# Shaping a nanobody against the FDX-ACB domain

Our starting design is a nanobody that lays its three CDR loops and part of its framework across a mostly helical surface. That surface belongs to our target, the FDX-ACB domain of human mitochondrial phenylalanine–tRNA ligase.

Here is the target: SKYPAVINDISFWLPSENYAENDFYDLVRTIGGDLVEKVDLIDKFVHPKTHKTSHCYRITYRHMERTLSQREVRHIHQALQEAAVQLLGVEGR

And here is the starting nanobody: QLQLVESGGGLVQAGGSMRLSCAASRNISKDLVGWHRQAPGKQRELVAKILVTSINYADSVKGRFTISRDNTKNTVYLQMNSLKVEDTAVYYCAALDISSREIYWGQGTQVTVSS

Predicted complex (target, then binder):
């Protein structure tokens, strides 16, 4: 696509067990559909005292035929953040 | 507007079984669904979920609870076996409505496990 990308990151603490990266990728595809160009895991961090793991993903939003508005992307990204908490058991960071 | 109604809670002895139902106002075969619980004085926690390619459980219930879906009845179930006093909580279902991208919650059903 020749239209601009809108890049948004999402970071969260993983639940203690049963987190799979594929579940997150599936969630992003479900919520964002064709507007999600790619999802990159850009950081992993293990807290030295609590031993909790944090992941940060970079989501590239792009439409193939028009420029996405910031409002559209914000709505989708916020829905993704809420769904990750409620359905993947993550804790927002 | 998706409506969810939980039922099936009540009083049960430790070691017993109980099945909770989450009835939806429309077909939810493609929606992502989770069961949460909230014990007195505790934060709400996710205990079981049905996602796109996976079904997962919290460690505290793994092997004892089973989530399932009956699409002919627009209902998601939580079968709870080998119940323990610490399973006492209000149980809520939550579903991601794909078309609206909104999460909807039921009102909850009380489960009380006596020793």
């Amino acid at each position: 696509s020749k239209y601009p990308a809108v890049i948004n990151d999402i970071s969260f603490w993983l639940p203690s067990e049963n987190y799979a990266e594929n579940d997150f990728y599936d969630l992003v595809r479900t919520i964002g559909g064709d507007l999600v160009e790619k999802v990159d895991l850009i950081d992993k961090f293990v807290h030295p005292k609590t031993h909790k793991t944090s992941h940060c993903y970079r989501i590239t939003y792009r439409h193939m035929e028009r420029t996405l508005s910031q409002r559209e992307v914000r709505h989708i990204h916020q829905a993704l953040q809420e769904a990750a908490v409620q359905l993947l058991g993550v804790e927002g960071r | 507007q998706l409506q969810l109604v939980e039922s099936g809670g009540g009083l049960v002895q430790a070691g017993g079984s109980m099945r909770l139902s989450c009835a939806a106002s429309r077909n939810i075969s493609k929606d992502l669904v989770g069961w949460h619980r909230q014990a007195p004085g505790k934060q709400r926690e996710l205990v079981a979920k049905i996602l796109v390619t996976s079904i997962n459980y919290a460690d505290s219930v793994k092997g004892r609870f089973t989530i399932s879906r009956d699409n002919t009845k627009n209902t998601v179930y939580l079968q709870m076996n080998s119940l323990k006093v610490e399973d006492t909580a209000v149980y809520y279902c939550a579903a991601l409505d794909i078309s609206s991208r909104e999460i909807y919650w039921g009102q909850g059903t009380q489960v009380t496990v006596s020793s």

Numbering is sequential along each chain, with no antibody scheme. CDR2 meets the target's acidic Asp23 and Asp26, while CDR3 covers a largely nonpolar patch around target Ile31. Every structure and every shift in binding we discuss comes from computation, not experiment.

## Round 1: V33M, S54T and R101L

Binder Val33 grazes target Leu87, and Ser54 hydrogen-bonds to target Asp23. Arg101 lies against target Ile31, Ile76 and Ala79, bonding to Ile31's backbone.

Adopt these mutations, and the target is predicted to be held slightly more tightly, so this becomes the current lead. Leu101 keeps the packing, plausibly suiting that greasy patch better than a charge. But the pose also shifts, pairing binder Lys49 with target Asp23, so we cannot assign credit.

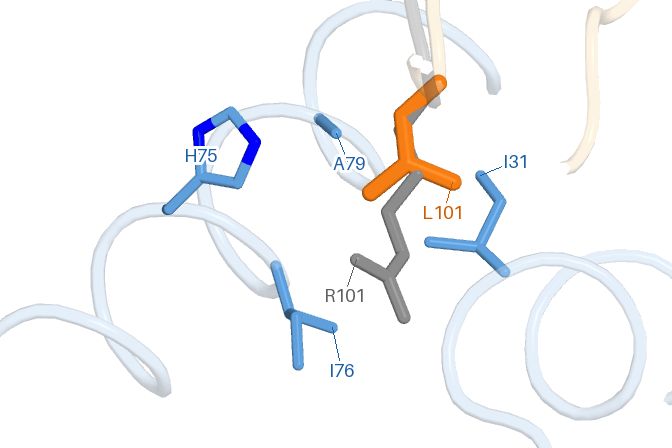
R101L, with the old side chain gray, the new one orange, and target Ile31, His75, Ile76 and Ala79 blue. Throughout, dashed lines are the polar contacts of just the one model drawn; the description keeps to bonds found in a majority of the models.

## Round 2: K49S, I98L and L101Y

Lys49 forms salt bridges with target Asp23 and Asp26, Ile98 brushes target Thr30, and Leu101 covers the nonpolar patch.

Modeling suggests far looser binding than the current lead's. No reliable pose emerges, so lost charge pairing is only a possible cause.

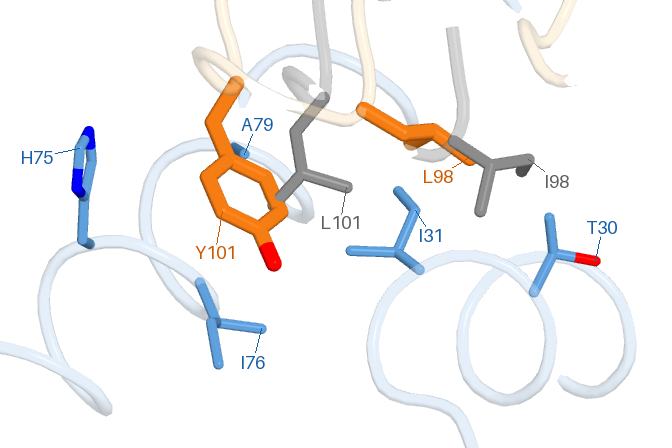
L101Y and I98L near target Thr30, Ile31 and Ile76.

## Round 3: L32P, I98L and I103M

Leu32 skims target Leu27, Thr30 and Leu87, and Ile98 hardly reaches target Thr30. Ile103 rests on the target helix bearing Gln86.

This variant's predicted affinity is higher, and it takes the lead. The pose shifts: Pro32 settles against target Leu27 and Thr30, Leu98 meets that same threonine, and Met103 stays on the helix. Snugger packing probably helps.

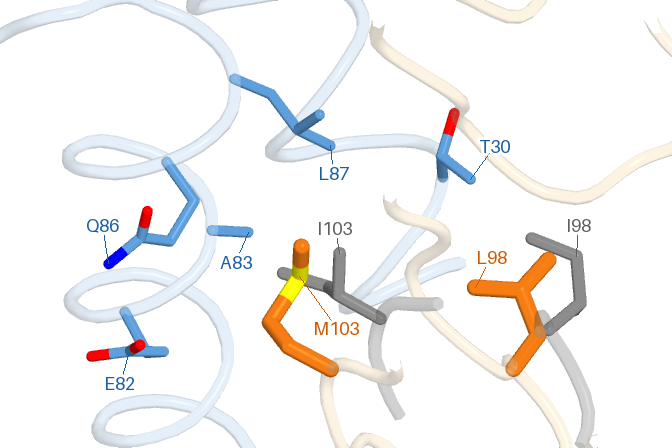
I103M and I98L with target Thr30, Ala83, Gln86 and Leu87.

## Round 4: D31T, T53L and L96A

Binder Asp31 has no lasting contact, Thr53 hydrogen-bonds to target Asp26, and Leu96 touches target Ile31.

Relative to the current lead, we get a computationally equivalent binder, and the lead stays. Ala96 makes only glancing contact. Leu53 keeps the backbone bond to target Asp26, suggesting that threonine's hydroxyl is dispensable.

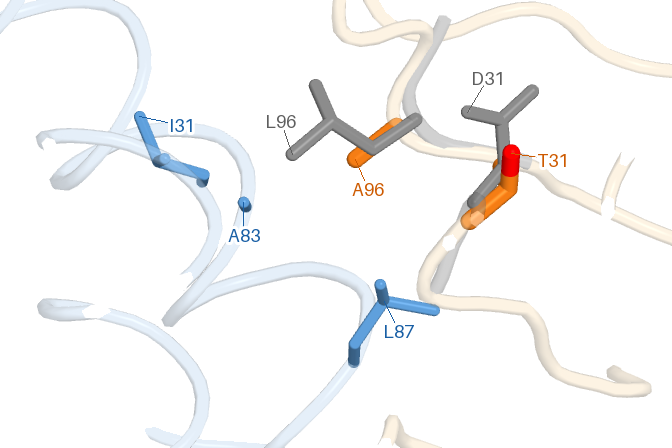
L96A and D31T with target Ile31, Ala83 and Leu87.

## Round 5: K30R, T53L and L96A

The same Thr53 and Leu96 mutations now accompany one at binder Lys30, which grazes target Thr30.

With these, we expect the target to be held about equally tightly, so nothing carries forward. Arg30 still only grazes. Binder Thr54 gains hydrogen bonds to target Asp26, but a bond to target Asn18 disappears, perhaps offsetting them.

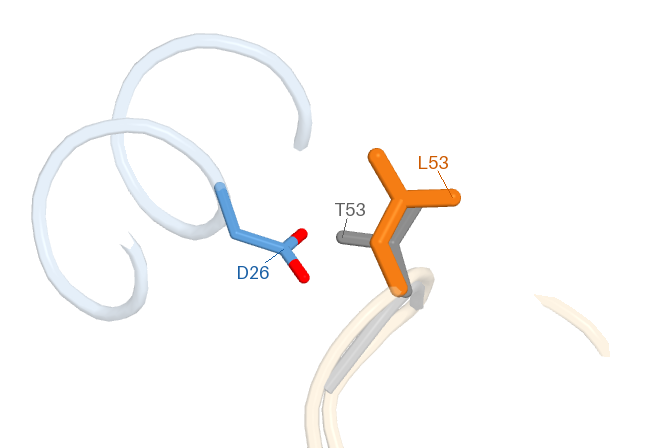
T53L beside target Asp26.

## Round 6: T53I, N56I and L96Y

Thr53 and Asn56 hydrogen-bond to target Asp26 and Asp23 respectively, while Leu96 leans on target Ile31.

The model suggests much looser binding, with no trustworthy placement, and we keep the lead. Burying tyrosine's hydroxyl in a nonpolar site could be costly, though we have no contacts to confirm it.

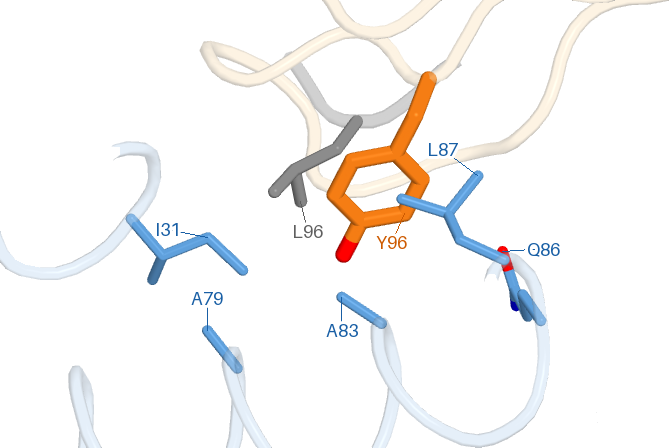
L96Y among target Ile31, Ala79, Ala83 and Leu87.

## Round 7: K49Y, N56R and M103Q

Lys49 and Asn56 both engage target Asp23, and Met103 lies along target Ala83, Gln86 and Leu87.

Predicted affinity falls far below the current lead's. Yet Tyr49 hydrogen-bonds to target Asp23, Arg56 forms a salt bridge with it, and Gln103 bonds to target Glu82 and Gln86. These attractive contacts do not explain the drop.

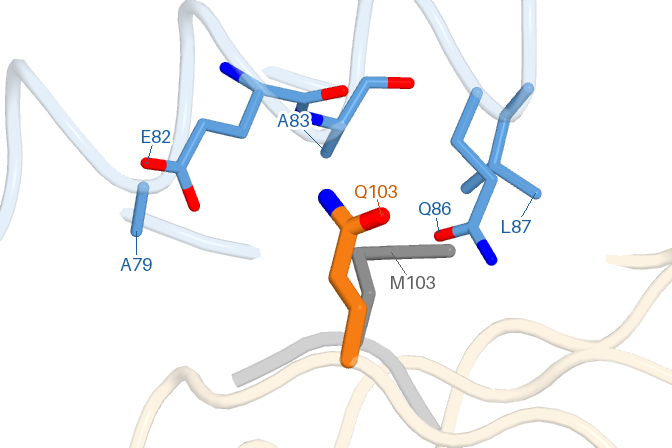
M103Q against target Glu82, Ala83, Gln86 and Leu87.

## Round 8: K30R, T54S and L96F

Lys30 skims target Thr30, Thr54 bonds to target Asp23, and Leu96 contacts target Ile31.

Against the current lead, the result is a predicted tie, and we leave it aside. Ser54 preserves the bond, while Phe96 also reaches target Ala79 and Ala83. Apparently a nonpolar ring fits here.

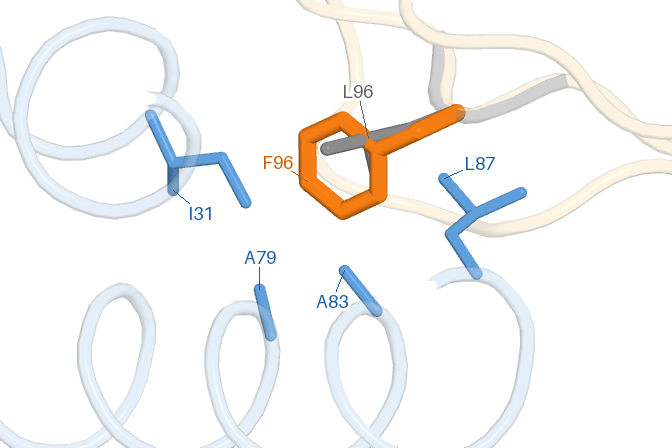
L96F among target Ile31, Ala79 and Ala83.

## Round 9: K49L, S100Y and M103H

Lys49 pairs with target Asp23, Ser100 brushes target His75, and Met103 sits on the target's Gln86 helix.

Make these mutations, and the predicted grip is far weaker than the lead's. The pose is uncertain, but removing Lys49 is a recurring suspect.

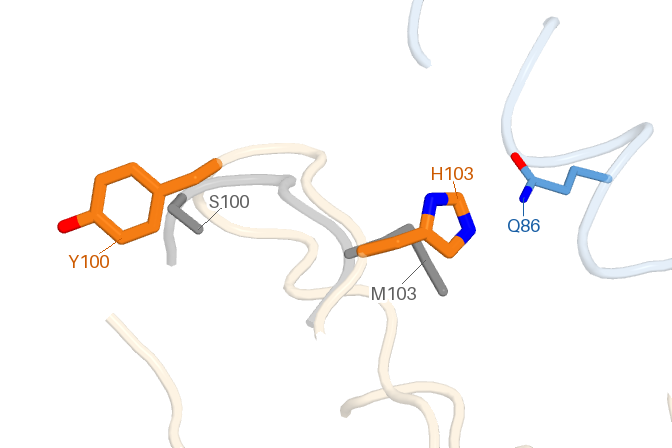
M103H and S100Y with target Gln86, the old binder overlaid on the new pose.

## Round 10: K30R, T53L and S99E

Lys30 lightly touches target Thr30, Thr53 bonds to target Asp26, and Ser99 has no steady partner.

The modeled complex suggests slightly tighter binding, and all three mutations enter the lead. Binder Thr54 gains a backbone bond to target Asp26, and Lys49 now rests against target Leu87. Glu99 finds no partner either, so the source of this small gain is unclear.

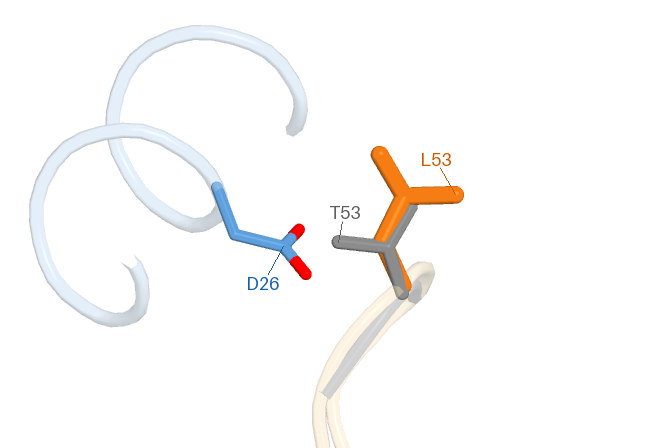
T53L next to target Asp26.

## Round 11: L51Y, V52Y and L53S

Leu51 lies against target Asp23 and Asp26, and the backbones of Val52 and Leu53 bond to the latter.

This variant's computed affinity is far lower than the lead's. It docks differently, with Tyr51 against target Leu27, Leu87 and Leu88. The bulky rings may pull CDR2 out of its hydrogen-bonding arrangement.

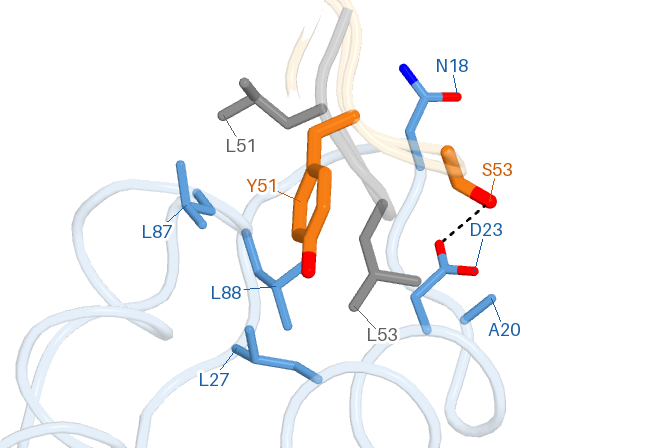
L51Y and L53S with target Asn18, Asp23, Leu27 and Leu87, the old binder overlaid on the new pose.

## Round 12: D31T, L53K and T54S

Binder Asp31 remains unengaged, Leu53's backbone bonds to target Asp26, and Thr54 bonds to both target aspartates.

Relative to the current lead, which we retain, this is predicted to be an equivalent binder. Ser54 still reaches target Asp23. Lys53 keeps the backbone bond, which probably explains that position's tolerance.

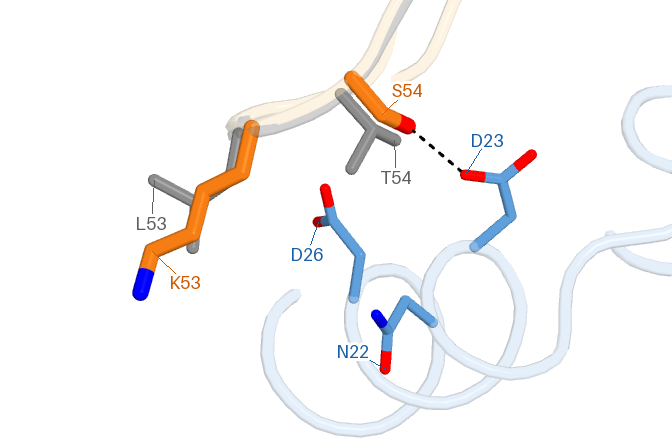
T54S and L53K near target Asn22, Asp23 and Asp26.

## Round 13: P32I, K49M and V52H

Pro32 touches target Leu27 and Thr30, Lys49 pairs with target Asp23, and Val52's backbone bonds to target Asp26.

Should we adopt these, the expected hold is far weaker, so the lead stands. The pose shifts, Ile32 misses target Leu27, and His52 loses the backbone bond. Met49 still touches target Leu87 but cannot form a salt bridge. Any of these losses could contribute.

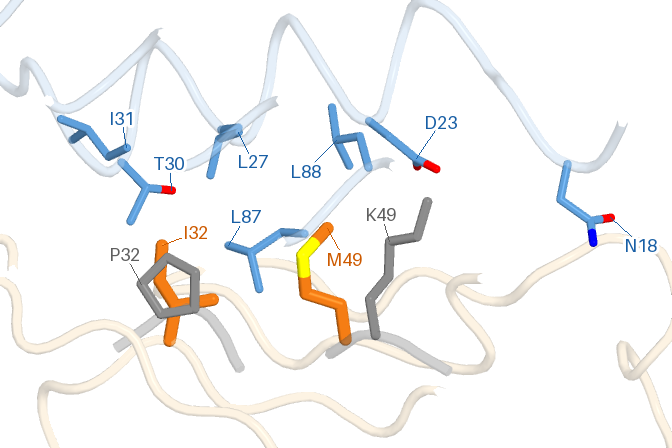
K49M and P32I with target Asp23, Leu27, Thr30 and Leu87.

## Round 14: R30K, P32L and T54G

Arg30 grazes target Thr30, Pro32 nestles against target Leu27 and Thr30, and Thr54 bonds to both target aspartates.

The modeled complex suggests much looser binding than the lead's. Leu32 trades target Leu27 for Leu87, and Gly54 makes no lasting contact. Losing proline and introducing glycine may also leave both loops floppier.

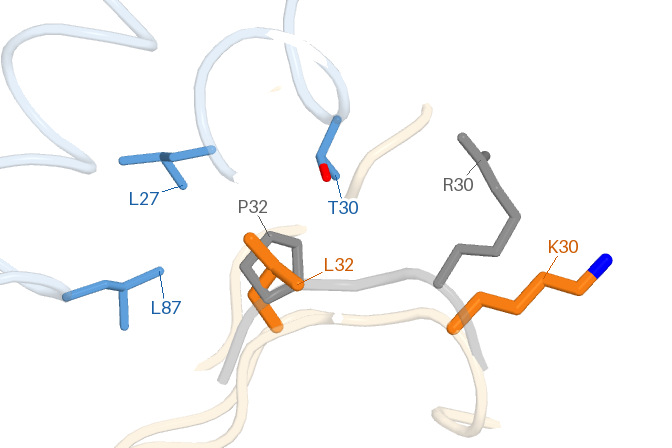
P32L and R30K with target Leu27, Thr30 and Leu87.

## What this target wants

The best design is the one from round 10, predicted to bind far better than our start. It carries K30R, L32P, V33M, T53L, S54T, I98L, S99E, R101L and I103M.

Here is its sequence: QLQLVESGGGLVQAGGSMRLSCAASRNISRDPMGWHRQAPGKQRELVAKILVLTINYADSVKGRFTISRDNTKNTVYLQMNSLKVEDTAVYYCAALDLESLEMYWGQGTQVTVSS

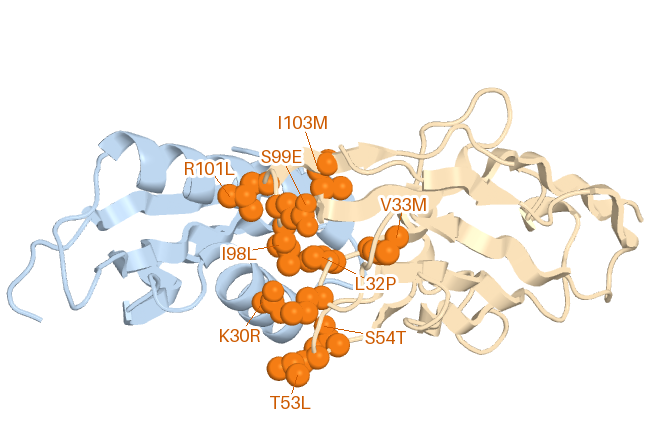
The final complex, with the target pale blue, the binder pale orange and mutated side chains as orange spheres.

At target Asp23 and Asp26, the predictions favor a positive Lys49, a small hydroxyl side chain at binder position 54, and backbone bonds from positions 52 to 54. Around target Leu27, Thr30 and Ile76, they favor nonpolar packing from binder Pro32, Leu98 and Leu101. Binder Met103 and framework His36, Leu46 and Trp105 cover the area around target Gln86 and Leu87.

Binder position 53 appears forgiving, and position 96 accepts nonpolar residues of several sizes. The predictions disfavor replacing Lys49 or Pro32, putting rings at 51 and 52, glycine at 54, or polar residues at 103. Because the mutations come in groups, each of these preferences remains an inference.